Mutating a minibinder against a mosquito Roadblock/LAMTOR2 domain protein

The starting design was a 63-residue minibinder that laid its first helix and first strand against a Roadblock/LAMTOR2 domain-containing protein from Culicidae.

Target sequence: MEPRTYFQRYLDDCFEKICATKLVKEATILNRFGVPVRSTFSEESISVQNSGLYESLLDKARVILHRLDPDDEVLIVRVKTINNEAVIATDPENQLVFITVQQPEP

Starting binder: MTEEEMKKAAKIAEVLEPFLEDLDPSQDTDVSQLSLKLKGFTVTVTRDKDTGKFTYSVKENEN

Here is the predicted structure of the unmutated complex.
Amino acid sequence: MEPRTYFQRYLDDCFEKICATKLVKEATILNRFGVPVRSTFSEESISVQNSGLYESLLDKARVILHRLDPDDEVLIVRVKTINNEAVIATDPENQLVFITVQQPEP
Amino acid sequence: MTEEEMKKAAKIAEVLEPFLEDLDPSQDTDVSQLSLKLKGFTVTVTRDKDTGKFTYSVKENEN
């Protein structure tokens, strides 16, 4: 299937780069509505199961930061668990959120 | 870091600590650390496994 729009190619390029990272177990791209527009294919995906939680966390962090310093910006949120590290990165220009689940660094 | 940056970091950490409790580290996620990267510095909130107490740290980002 060929990408049909510039935006769809952008999504595919971003997803390919994320999935090529060796420590990455799972990846999901959410749109502004919190709906996955690209995702790894797994019903047991941690990033899909927890995407609403990660999006809520990001929203809370943005609200707090804006009240404290409106010129600052939340670039990355990392949530570390025993077996995983979730990295939530933003692309506000395209209204996208990137969630990766990766192996914790030693 | 300036006194103002340290105050901002402390307020961020204070607000984020309850969210770590809401994630319920004993059931689903078992969250031990939350890190927020801003433009100039990174705030990290850590739950000590042995005591359950939260600590926070602040690190200036590299330019």

The binder's strand paired, backbone to backbone, with the target strand running from L75 to K80. Binder I12, V15 and F19 rested on a target helix bearing L57, K60, I64 and L68, while binder L34, L36 and L38 reached that helix from the strand and the following loop. Binder K8 and K39 met the target's acidic loop, D69 to E73.

All structures and outcomes here were computed, and none was tested at the bench. Mutations are always in the binder, and each mutant was compared with the parent sequence, the best design up to that point.

1. Q to L at position 33 and K to P at position 39 scored about level with the parent sequence. L33 kept the backbone hydrogen bond to target K80, which needs no particular side chain. P39 gave up hydrogen bonds to target D71 and D72 and leaned on target E73 and L75 instead, perhaps an even trade.

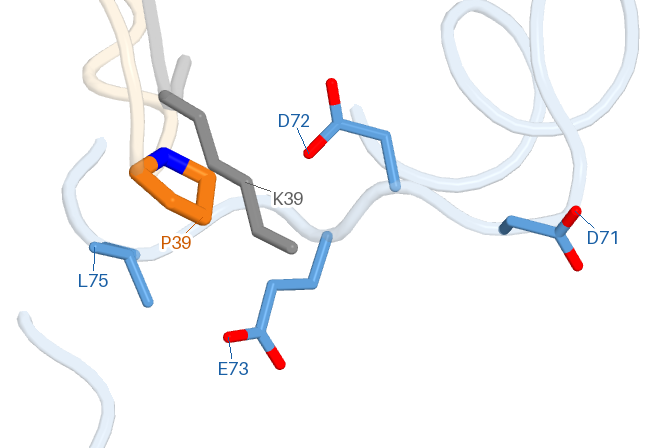
K to P at position 39 beside target D71, D72, E73 and L75, with the old side chain gray, the new one orange and target residues blue. Each close-up shows one of several predicted models, with close polar atoms joined by dashes; the discussion ignores those that don't recur across predictions.

2. With I to V at position 12, L to Y at position 16, F to Y at position 19 and L to D at position 38, predicted affinity was far lower. No reliable complex emerged. L38 had lain against target L65 and V74, where a carboxylate would be costly to bury, but the three helix mutations may have contributed too.

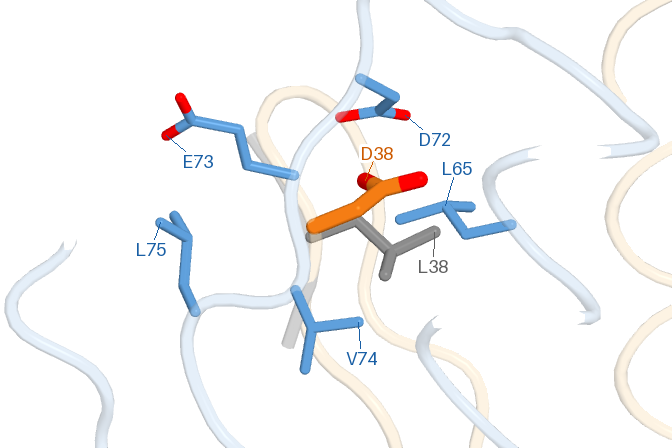
L to D at position 38, near target L65, D72 and V74.

3. The mutant carrying V to I at position 15, D to S at position 30, L to G at position 36 and K to E at position 49 scored far below the parent sequence. Its placement on the target was uncertain. My suspect is G36, since glycine makes a poor strand residue and would leave nothing against target A61 and V77.

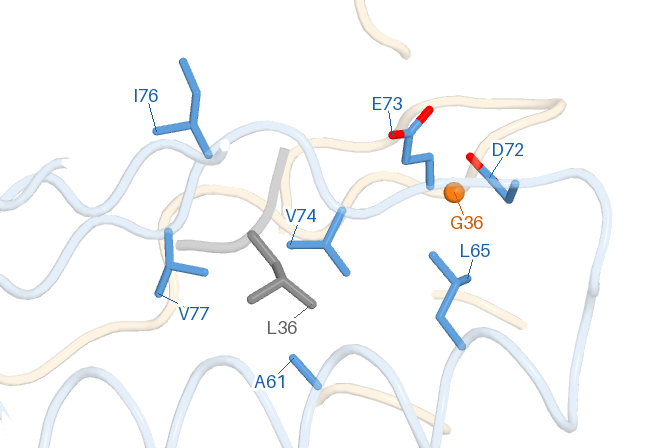
L to G at position 36, laid onto the parent's pose, near target A61, V74 and V77.

4. K to E at position 8, L to V at position 23, S to A at position 32 and L to R at position 36 gave a much lower predicted affinity. The binder shifted, with Q33 now pairing with target R78 instead of K80. R36 left target A61 and V77 for L65 and a salt bridge with D72, while E8 lost the lysine's bridges to target D69 and D72. The new ion pair apparently could not repay the disruption.

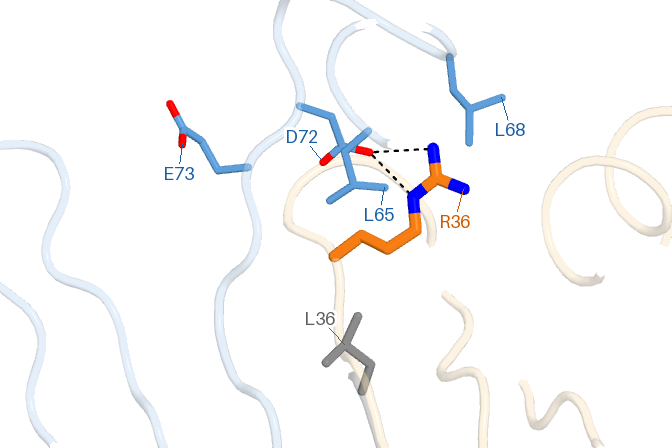
L to R at position 36, with the old binder laid onto the new pose, near target L65, L68 and D72.

5. Combining F to Y at position 19, Q to Y at position 33, L to S at position 34 and K to E at position 49 put the score below the parent's. Y33 gained a hydrogen bond to target E85, and S34 one to the backbone of target R78. However, positions 19 and 34 both lost target L57. That loss of nonpolar cover probably mattered, even though binder L20 picked up the contact.

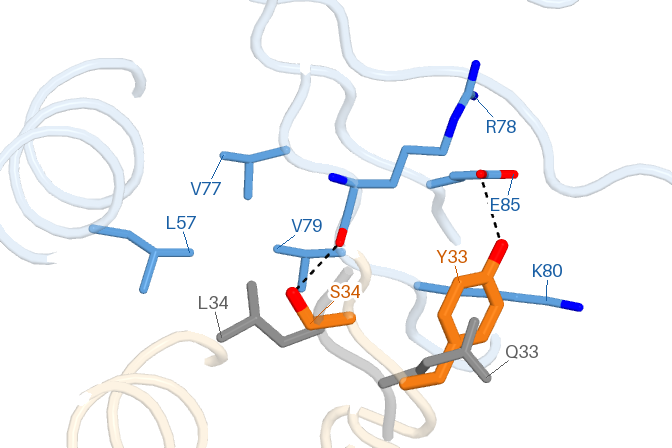
Q to Y at position 33 and L to S at position 34, among target L57, R78, K80 and E85.

6. S to N at position 26 left predicted affinity essentially unchanged. Neither side chain made a lasting contact with the target from this loop.

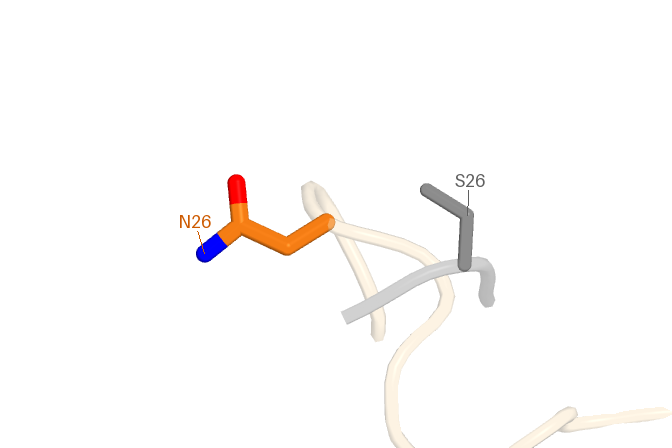
S to N at position 26, with the old binder laid onto the new pose and no target residue close enough to draw.

7. L to F at position 36, together with K to E at position 49, scored much like the parent sequence. The ring took over the leucine's contacts with target A61 and V77, so the site evidently had room for a larger hydrocarbon. Position 49 had only grazed target I82 and had little to lose.

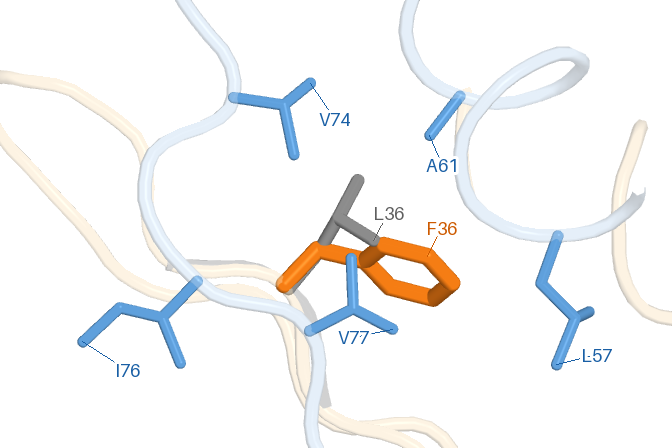
L to F at position 36, near target A61 and V77.

8. For L to Y at position 23, predicted affinity stayed about the same. Tyrosine lay against target L53 as leucine had, and its hydroxyl found no steady partner.

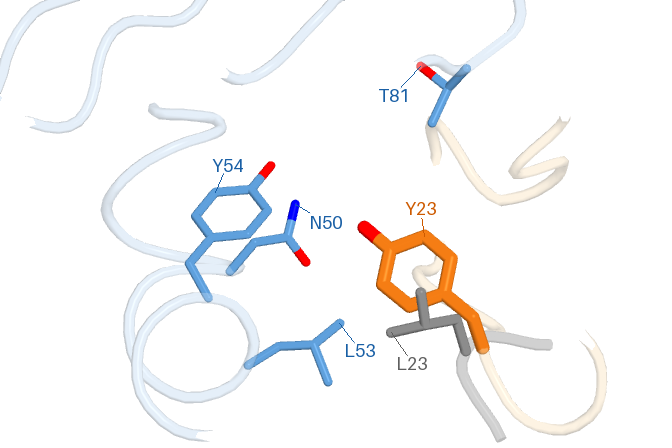
L to Y at position 23, near target N50, L53 and Y54.

9. L to V at position 38 scored above the parent sequence and replaced it. Valine kept target L65 and exchanged V74 for D72. Binder L36 now reached target V74 and binder K37 reached target L75, although a few contacts elsewhere lapsed. The shorter side chain may have let the end of the strand settle more snugly.

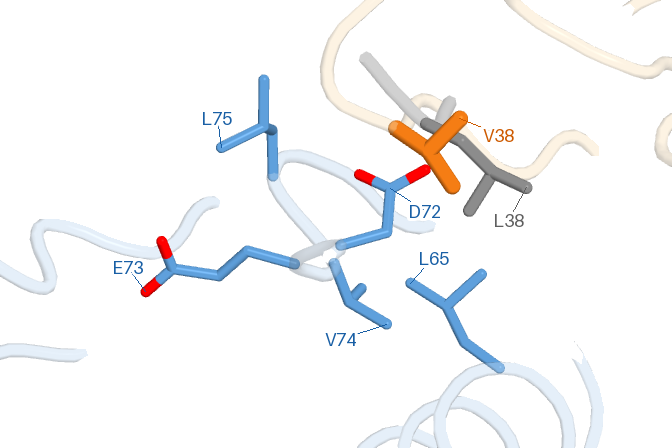
L to V at position 38, near target L65, D72, V74 and L75.

10. K to N at position 8, S to E at position 32, Q to Y at position 33 and V to H at position 38 made no real difference to predicted affinity. E32 formed a salt bridge with target K80, while Y33 and H38 hydrogen-bonded to target E85 and D72, respectively. N8 lost the bridges to target D69 and D72. Gains and losses may have cancelled, or these polar contacts may have been worth little against water.

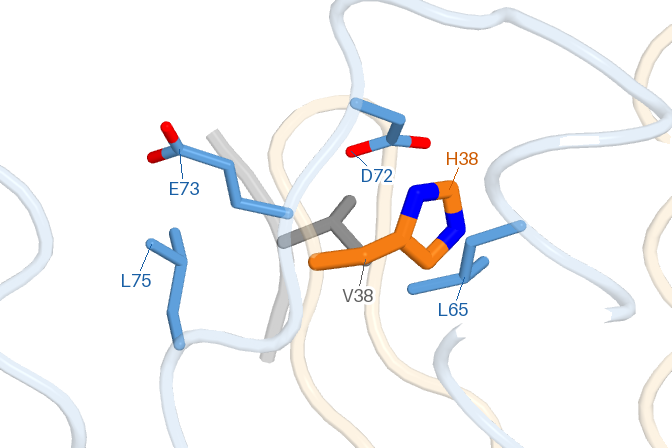
V to H at position 38, near target L65, D72 and E73.

11. Predicted affinity was higher with T to M at position 29 and D to G at position 30, and this mutant became the parent sequence. M29 only brushed target T81 and I82, but G30 made a backbone hydrogen bond with target I82. Glycine's flexibility plausibly helped extend the pairing, though neither mutation was tried alone.

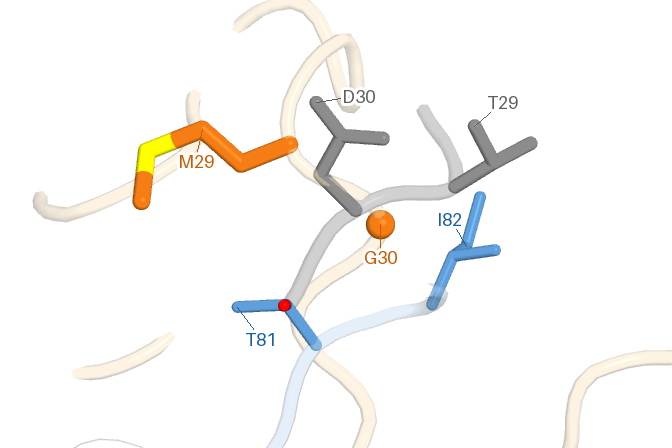
T to M at position 29 and D to G at position 30, beside target T81 and I82.

12. K to E at position 8, L to D at position 23, S to W at position 35 and V to I at position 38 scored well below the parent sequence. The complex could not be modelled with confidence. E8 would face target D69 and D72, and D23 would put a charge against target L57 and V79. Either seems a likelier cause than the conservative mutation at position 38.

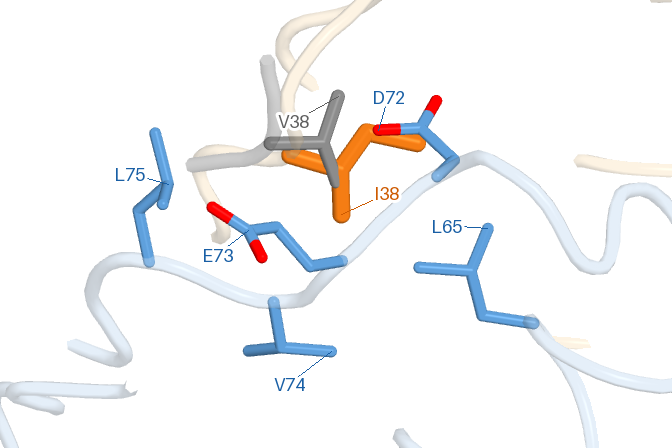
V to I at position 38, near target L65, D72 and V74.

13. V to A at position 15, E to Q at position 21, K to R at position 39 and E to P at position 62 scored above the parent sequence, and all four were carried forward. R39 kept the backbone bond to target D72, adding a salt bridge with target E73 and a hydrogen bond to the backbone of target D71. A15 still touched target I64, binder F19 gained target A61, and positions 21 and 62 stayed clear of the interface. Arginine suits an acidic loop and is the likeliest contributor, but it was not isolated.

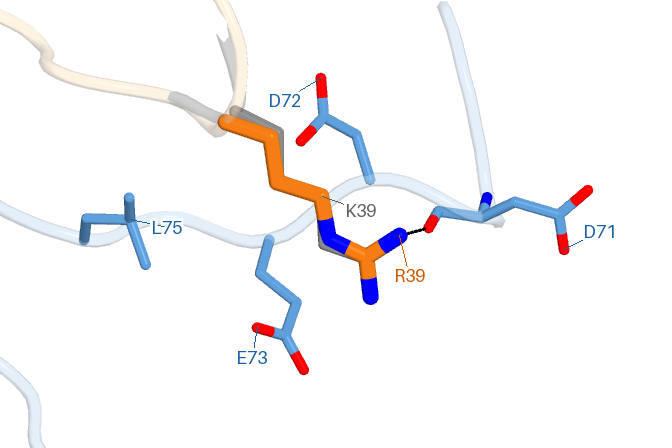
K to R at position 39, beside target D71, D72 and E73.

14. After S to R at position 35 and R to L at position 39, predicted affinity was lower. L39 touched target L75 but lost the bonds to target D71 and E73. R35 kept its backbone pairing while bringing a positive charge close to target R78. Both mutations plausibly worsened the electrostatics.

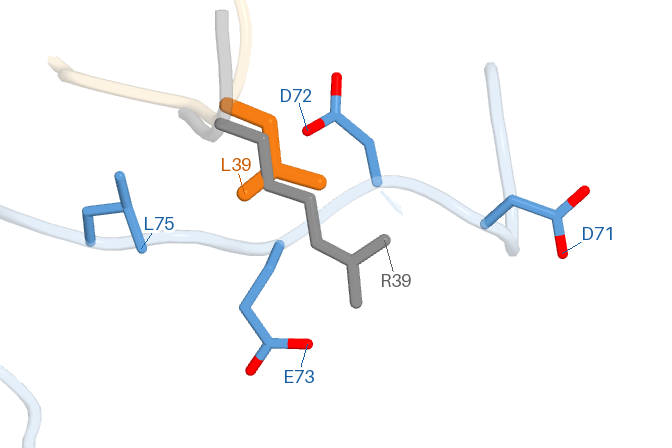
R to L at position 39, near target D71, D72, E73 and L75.

15. The pair D to V at position 22 and K to R at position 37 scored below the parent sequence. V22 lost the aspartate's salt bridge with target K60. R37 preserved the backbone bonds to target L75 and I76 but no longer lay against L75. Either loss could account for the drop.

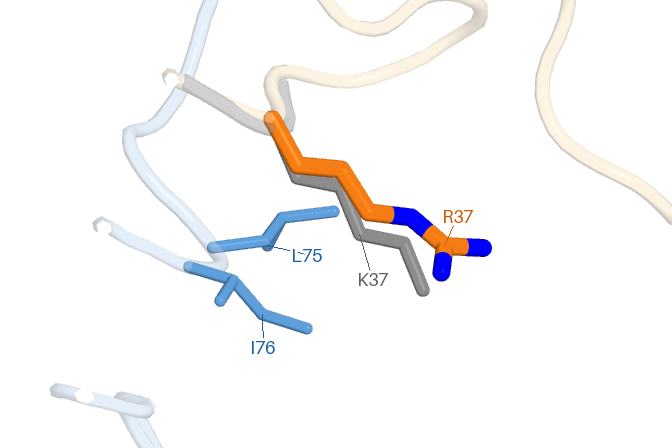
K to R at position 37, beside target L75 and I76.

16. K to L at position 8, F to S at position 19, L to E at position 34 and L to Y at position 36 left predicted affinity far lower. No dependable binding mode was found. Serine could hardly replace a ring spanning target L57, K60, A61 and I64, and E34 and Y36 brought polar groups toward the same largely nonpolar surface.

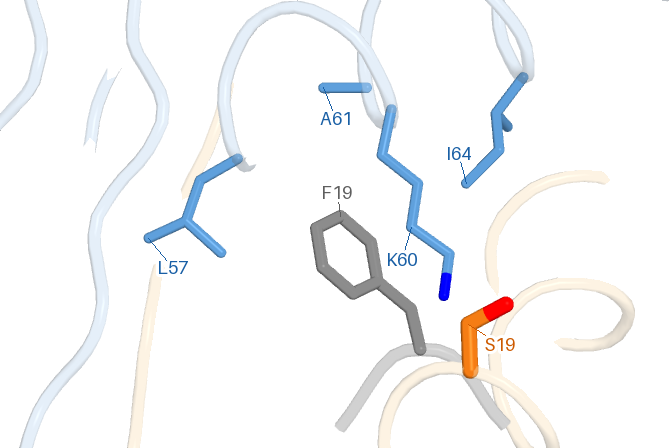
F to S at position 19, laid onto the parent's pose, near target L57, K60, A61 and I64.

17. K to Y at position 11, V to E at position 31, L to E at position 34 and L to Y at position 36 scored far below the parent sequence. The binder again had no convincing placement, this time with F19 intact. That casts suspicion on the shared E34 and Y36, though E31 also put a charge where valine had met target V79.

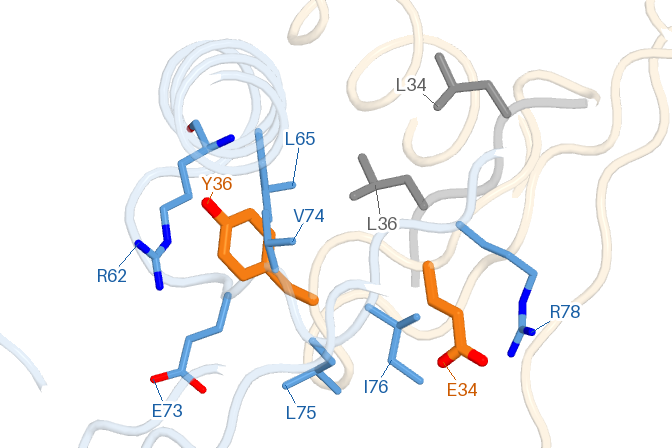
L to E at position 34 and L to Y at position 36, laid onto the parent's pose, near target L65, V74, I76 and R78.

18. K to L at position 8, on its own, scored on a par with the parent sequence. Leucine traded salt bridges with target D69 and D72 for contact with target L68, while binder R39 picked up a bridge to D72. The lysine thus appeared dispensable, and this mutation alone was unlikely to explain mutant 16.

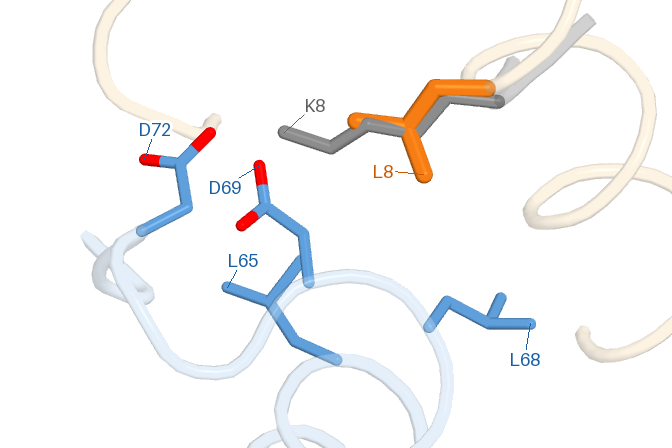
K to L at position 8, near target L68, D69 and D72.

The best design was mutant 13, which also carried the mutations of mutants 9 and 11. Its interface was confidently modelled, and its predicted affinity was far higher than that of the starting design.

Final binder: MTEEEMKKAAKIAEALEPFLQDLDPSQDMGVSQLSLKVRGFTVTVTRDKDTGKFTYSVKENPN

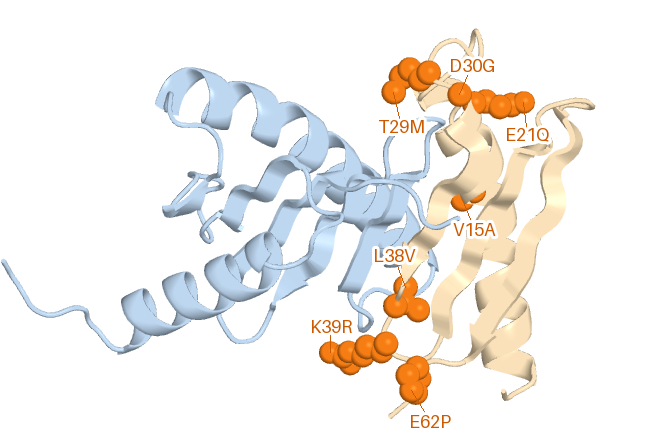
The final complex, with the target pale blue, the binder pale orange and side chains that differ from the start as orange spheres.

The predictions favored a binder strand paired with target L75 to K80 through the backbones of positions 32, 33, 35 and 37, with nonpolar side chains alongside. These were phenylalanine at 19 over target L57, A61 and I64, hydrophobic residues at 12, 23, 31 and 34, leucine or phenylalanine at 36, and a compact valine at 38, the only gain traced to a single mutation. Alanine sufficed at 15, and positions 8, 26 and 33 tolerated substitution.

At the edges, on evidence from combined mutations, the predictions favored arginine at 39 by target E73, aspartate at 22 by target K60, and methionine and glycine at 29 and 30. They argued against charged residues at 23, 31, 34, 36 or 38, against stripping the large side chains from 19 or 36, and against like charges facing each other, such as glutamate at 8 by the target's acidic loop or arginine at 35 by target R78.